Nanobody variants against the chaperone NapD

The starting design was a 126-residue nanobody that lay with its CDR2 and CDR3 loops across the β-strands of NapD, a chaperone from Azospirillum agricola. All structures and binding effects described here were predicted by computation, not measured. Numbering runs sequentially along each chain, with no antibody scheme.

Target: MTATPETHISSLVIQHSPDRTEAVRAAASSIAGLDWCASENGKAVVTLVTASAGAVIDHIATLNAVPGVHTTTMVFHHYEPAD

Starting design: QVQLVESGGGLVQAGGSLRLSCAVSGRTISSLDIGWFRQAPGKEREFVAGIIWSLDFSYVADSAKGRFTISRDNAKNSVYLQMDSLKPEDTALYYCAASSPFDWYRLFKSGKDLYWGQGTQVTVSS

Co-folded model of the target and the binder:
């Protein structure tokens, strides 16, 4: 018996070169379920909605590969049943 | 345990300004992320602005960007919403709300399961 599908909600901090803000935002915004909330002086606050914890890991890897990104840190994670 | 009390609403002419206050008790504002919401008659409550204490960041909804500013005062354990260039469509009951730290989806997007204040009325006449 498989488990009920889940919705995963994560909060991420992206540290990046300040002069790369628009390029990093564009790359991050191409990720389904990602919302760019705020950015100041090379630090971005984003939320990420995914179907699994593994997808969060994959998206962090994608973000880390973006030129200008130094780190991507998950500071919060919650999951709940999807309907 | 966490209680929020809004004040500073009132009647103002279009183009005017108001400063709303959210006094927090039961916990220090440094242990919470805080946002402002509003609800006009017959409409759903909507997010207006939020502040992330630990990162010293703020987020303002597109409808209020460039006109509203959110700030804090640690000594008074309070958060403020400075509202400038007010428009009649800003007329609403304004609530402050608090979430657990870093739960930014709830604070900035959904608004579900937050600690809520009672609201303060803002009325903007044309």
């Amino acid at each position: 018996m498989t488990a009920t599908p889940e919705t995963h909600i994560s909060s991420l901090v992206i540290q990046h070169s300040p002069d790369r803000t628009e390029a990093v935002r564009a790359a991050a915004s191409s990720i389904a379920g990602l919302d760019w909330c705020a950015s100041e002086n090379g630090k971005a606050v984003v939320t990420l909605v995914t179907a699994s914890a593994g997808a969060v890991i994959d998206h962090i890897a994608t973000l880390n590969a973006v030129p200008g990104v130094h780190t991507t840190t998950m500071v919060f994670h919650h999951y709940e049943p999807a309907d | 345990q966490v209680q929020l009390v809004e004040s500073g609403g009132g009647l103002v002419q279009a183009g005017g300004s108001l400063r709303l206050s959210c006094a927090v008790s039961g916990r220090t504002i440094s242990s919470l992320d805080i946002g402002w919401f509003r609800q006009a008659p017959g409409k759903e409550r909507e997010f207006v602005a939020g502040i992330i204490w630990s990162l010293d960041f703020s987020y303002v909804a597109d409808s209020a960007k460039g006109r509203f500013t959110i700030s804090r005062d640690n000594a008074k354990n309070s958060v403020y919403l400075q509202m400038d260039s007010l428009k009649p469509e800003d007329t609403a009951l304004y609530y402050c709300a608090a979430s657990s730290p870093f739960d930014w989806y709830r604070l900035f997007k959904s608004g579900k399961d937050l600690y809520w204040g009672q609201g303060t009325q803002v009325t903007v006449s044309s």

In CDR3, W104 rested against target S11, V13, V45 and V75, and both it and F102 made backbone hydrogen bonds to target S11. F102 touched target V75 and F76, D103 also met F76, and Y105 covered target I9, T47 and V49. F108 leaned on target C37, while K109 formed a salt bridge with target D35. In CDR2, I52 touched target V45, F57 spanned target A38, E40 and V45, and Y59 met target C37. Each mutant was made from the incumbent, the best design up to that point, and compared with it.

S100R/F102L/W104F, all in CDR3, was predicted to strengthen binding. R100 reached target F76, where serine had made no steady contact, while L102 gave up F76 but kept target V75 and the hydrogen bond to S11. F104 retained the tryptophan's contacts, and binder F108 gained target A38 and V45, perhaps because the smaller ring left it room. This comparison could not divide the credit among the swaps. All three were carried forward in the new incumbent.

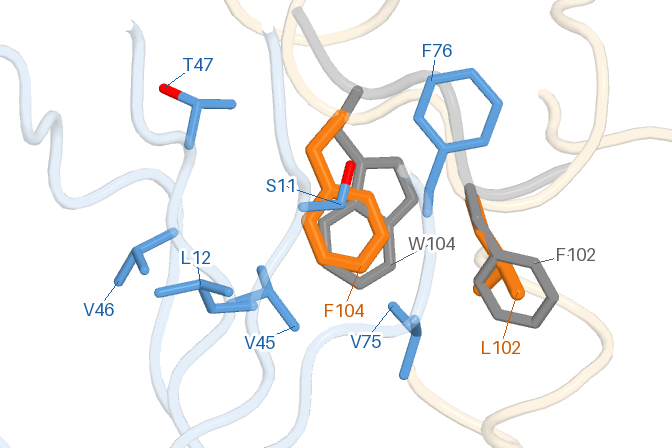
W104F and F102L near target S11, V45, V75 and F76, with old side chains in gray, new ones in orange and target residues in blue. In every panel, a dashed line is a polar contact in that particular model; some don't hold up in repeat predictions, and the text doesn't count them.

With L55I in CDR2, the modelled interface improved. Isoleucine kept the leucine's contact with target V13 and added a backbone hydrogen bond to target K43. Its side chain branches closer to the backbone, which may have settled the loop in a position suited to that bond. The incumbent now carried S100R/F102L/W104F plus L55I.

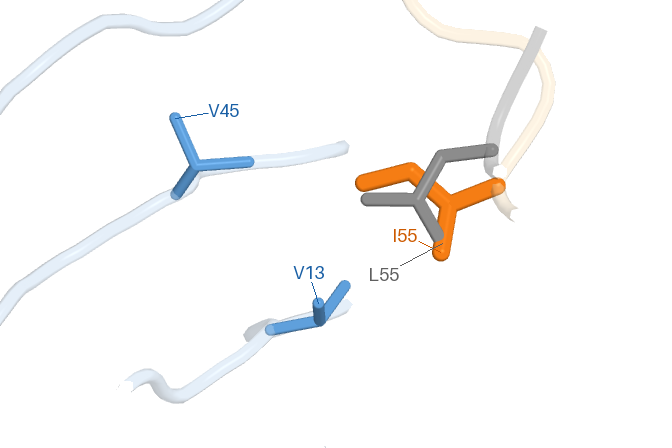
L55I beside target V13 and V45.

F104Q was strongly disfavored by the calculation. The phenylalanine had lain against target S11, V13, V45 and V75, and with glutamine no reliable binding arrangement emerged. A polar amide probably made a poor substitute for a ring on this valine-rich patch.

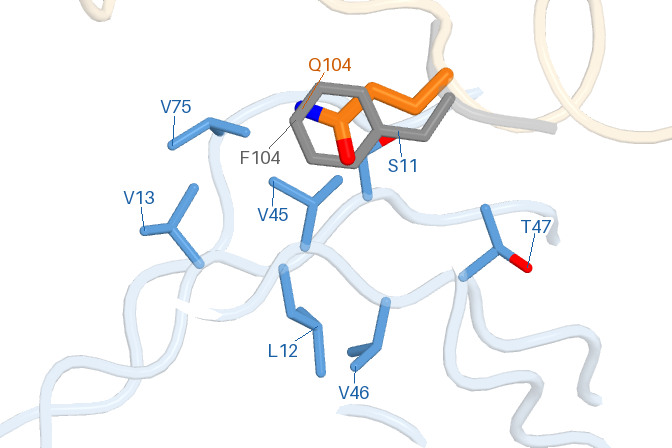
F104Q with target S11, V13, V45 and V75.

For F57P/F104P/K109F, the predicted effect was strongly negative, and the nanobody could not be placed with confidence. The swaps removed the ring spanning target A38, S39, E40, K43 and V45, the ring on the valine patch, and the charge paired with target D35. Proline also restricts the backbone and lacks an amide hydrogen. Any of these changes could have contributed.

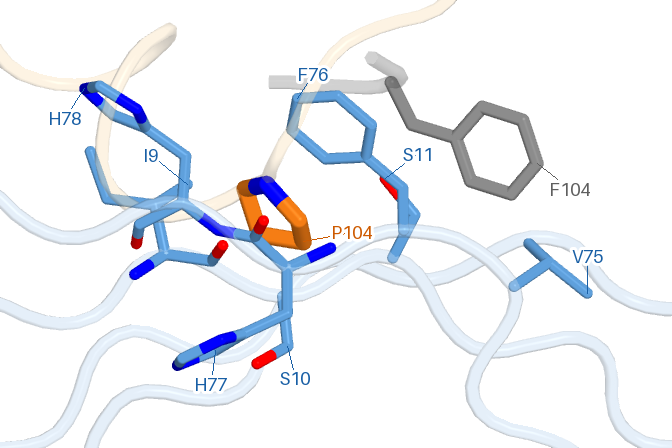
F104P, with the mutant laid onto the earlier design's pose, near target I9, S11, V75 and F76.

Y59N/D103A/F104W was expected to be a much weaker binder. N59 kept the tyrosine's contact with target A38 and added a hydrogen bond to target E40, and A103 still touched target F76. W104 spread onto target L12, C37 and V46, hydrogen-bonding to the V46 backbone but losing the backbone bond to S11. Binder L102 gained target F76, whereas R100 lost it and Y105 lost target V49. The bulkier ring may have displaced the loop, though it was not the only change.

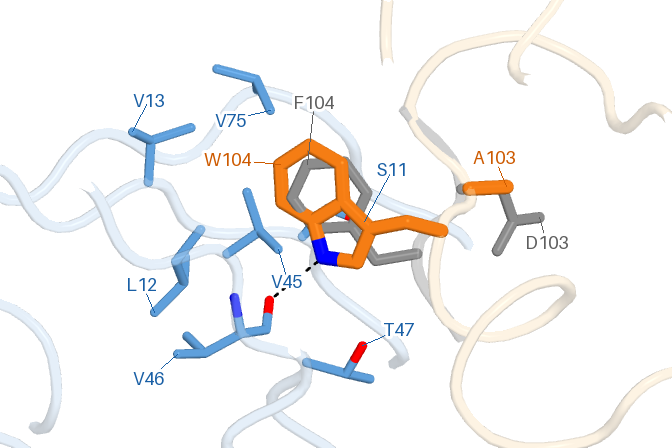
F104W and D103A near target S11, L12, V13, V45 and V46.

The modelled interface deteriorated sharply with F57Y/Y59F/L102P, leaving no dependable pose. The CDR2 swaps added a hydroxyl to one ring and removed it from another, both beside target A38. L102 had touched target V75 and hydrogen-bonded through its backbone to target S11, a bond that proline might disrupt. The individual effects could not be separated.

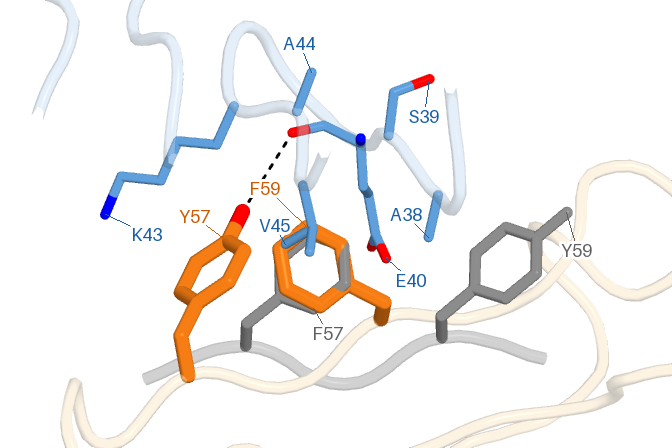
F57Y and Y59F beside target A38, S39, E40, K43 and V45.

D33H/I55V/L102A was predicted to weaken binding greatly, and its placement on NapD was uncertain. D33, in CDR1, had made no steady target contact. The other swaps shortened the side chains lying against target V13 and V75, respectively. Lost hydrophobic contact was a plausible cause, but so was an indirect effect of the histidine on the loops.

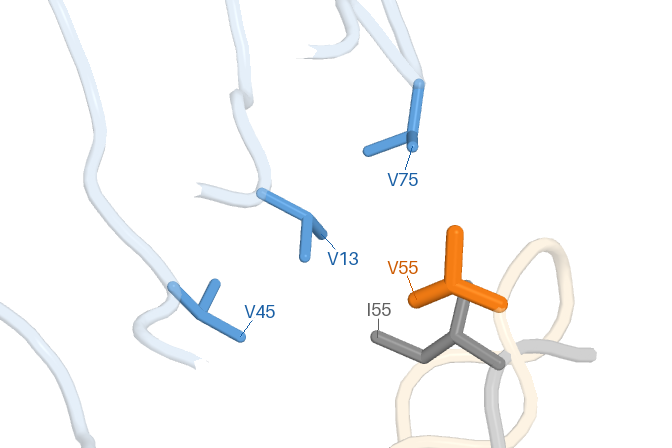
I55V near target V13, V45 and V75.

The calculation strongly disfavored S58T/L102M/Y105F. T58 only grazed target E40, as serine had, and M102 kept the leucine's contact with target V75 and its bond to S11. Without the tyrosine hydroxyl, F105 still met target I9 and T47 but no longer V49. Such modest contact changes did not explain so large a setback.

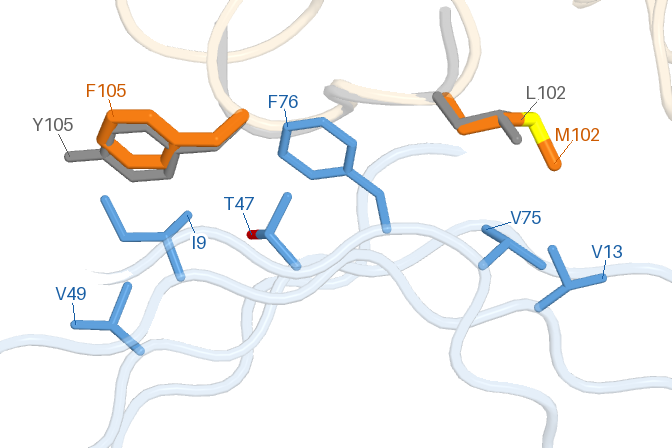
Y105F and L102M with target I9, T47, V49 and V75.

F104W on its own had a large negative predicted effect. Tryptophan kept the phenylalanine's contacts and its backbone bond to target S11, and binder L102 gained target F76. Binder F108, however, lost target A38 and V45, the contacts it had acquired in the first mutant. This isolated a preference for phenylalanine at 104 and suggested that the larger ring kept its neighbor from seating fully.

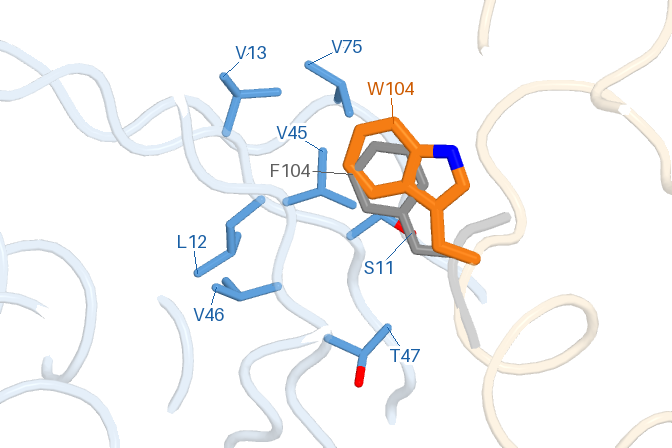
F104W against target S11, V13, V45 and V75.

F108Y, in CDR3, was expected to bind much more weakly. Tyrosine still met target C37 and V45 but lost A38. The only addition was a hydroxyl, which probably found too little room or no suitable partner on this largely nonpolar spot.

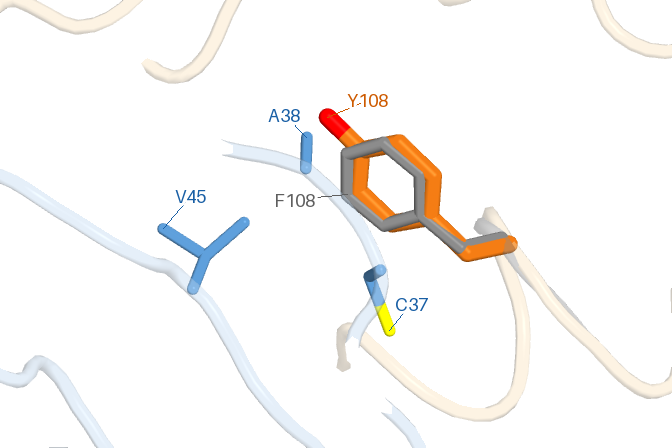
F108Y beside target C37, A38 and V45.

R100N/D103L/Y105T left predicted binding about the same. N100 lost the arginine's contact with target F76, which L103 touched as aspartate had. T105 kept target T47 and exchanged I9 and V49 for C37. Binder F104 gained target C37 and V46 while losing V13 and its bond to S11, and binder D56 gained a backbone hydrogen bond to target K43. Gains and losses apparently balanced in this rearranged interface, and the incumbent was retained.

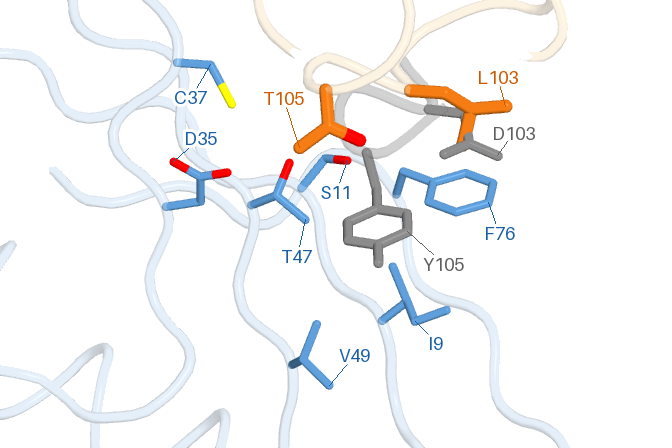
Y105T and D103L with target I9, C37, T47, V49 and F76.

F108A was heavily disfavored by the calculation, which found no convincing way to dock the mutant. A methyl group presumably could not fill the space that the ring had occupied against target C37, A38 and V45.

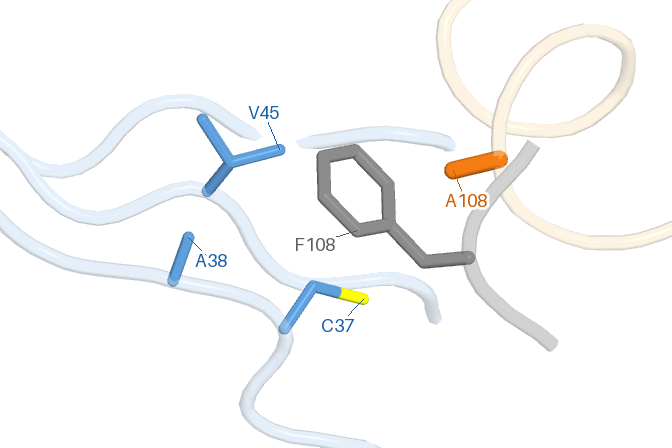
F108A near target C37, A38 and V45.

With P101L in CDR3, the predicted effect was negative. Like proline, leucine only brushed target F76, but binder F108 lost target A38. Proline's value may therefore have been indirect, with its rigid ring holding the loop in shape.

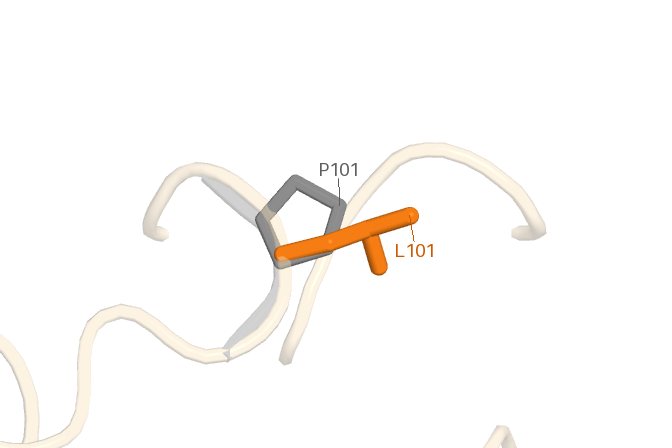
P101L, with no target residue close enough to be drawn.

F104K was predicted to weaken binding severely, and no trustworthy pose remained. Lysine put a flexible, charged side chain where the ring had covered target S11, V13, V45 and V75. As with glutamine, the likely problem was burying a polar group against valines.

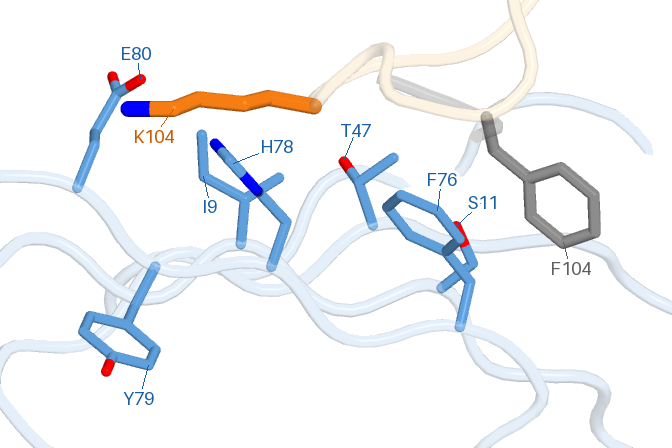
F104K, with the mutant laid onto the earlier design's pose, near target I9, S11, T47 and F76.

S58T/R100P/L102F was expected to be a weaker binder. Position 58 remained in marginal contact with target E40, and P100 lost the arginine's contact with target F76. F102 picked up F76 while keeping target V75 and the bond to S11. The contacts offered no clear explanation, although a second proline next to P101 might have strained the loop.

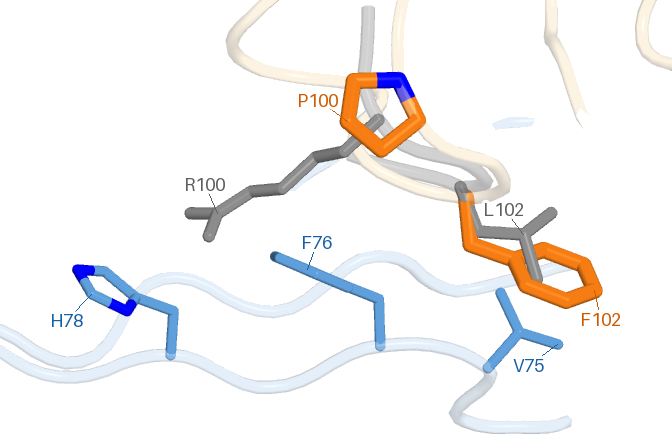
L102F and R100P near target V75, F76 and H78.

F108S made the modelled interface deteriorate greatly. Serine barely reached target C37 and lost A38 and V45 altogether. Together with the alanine and tyrosine results, this suggested that the site needed a side chain both large and nonpolar.

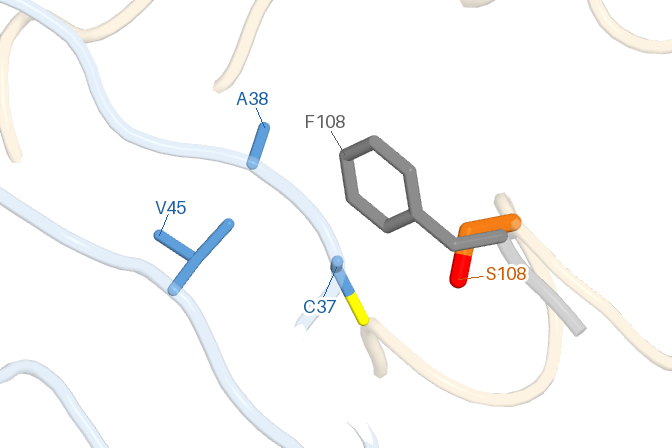
F108S beside target C37, A38 and V45.

The best design overall was L55I/S100R/F102L/W104F. It had a confidently modelled interface and was expected to be a much stronger binder than the starting design.

Final design: QVQLVESGGGLVQAGGSLRLSCAVSGRTISSLDIGWFRQAPGKEREFVAGIIWSIDFSYVADSAKGRFTISRDNAKNSVYLQMDSLKPEDTALYYCAASRPLDFYRLFKSGKDLYWGQGTQVTVSS

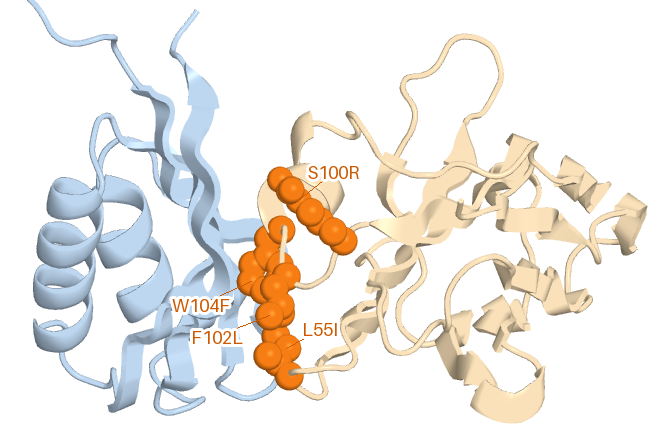
The whole final complex, with the target in pale blue, the binder in pale orange and side chains that differ from the start as orange spheres.

Against NapD, the predictions favored above all a pair of phenylalanines in CDR3 covering the largely hydrophobic face of the strands. Binder F104 lay against target S11, V13, V45 and V75, and F108 against target C37, A38 and V45. Single swaps to smaller, polar, charged or bulkier side chains were strongly disfavored: glutamine, lysine and tryptophan at 104, and alanine, serine and tyrosine at 108. The calculation also preferred isoleucine to leucine at binder position 55, beside target V13 and K43, and proline to leucine at 101, probably for loop shape.

Around that core, the final model had binder L102 against target V75, backbone bonds from 102 and 104 to target S11, and binder F57 across target A38, S39, E40, K43 and V45. Salt bridges joined binder K109 to target D35 and framework K65 to target E40. No mutant tested these features individually, so the case for keeping them was less direct. Binder positions 100, 103 and 105 tolerated one combined replacement without gain. Overall, the predictions favored a close nonpolar fit that left both rings seated, and they did not reward extra contacts or hydrogen bonds that came at the expense of that fit.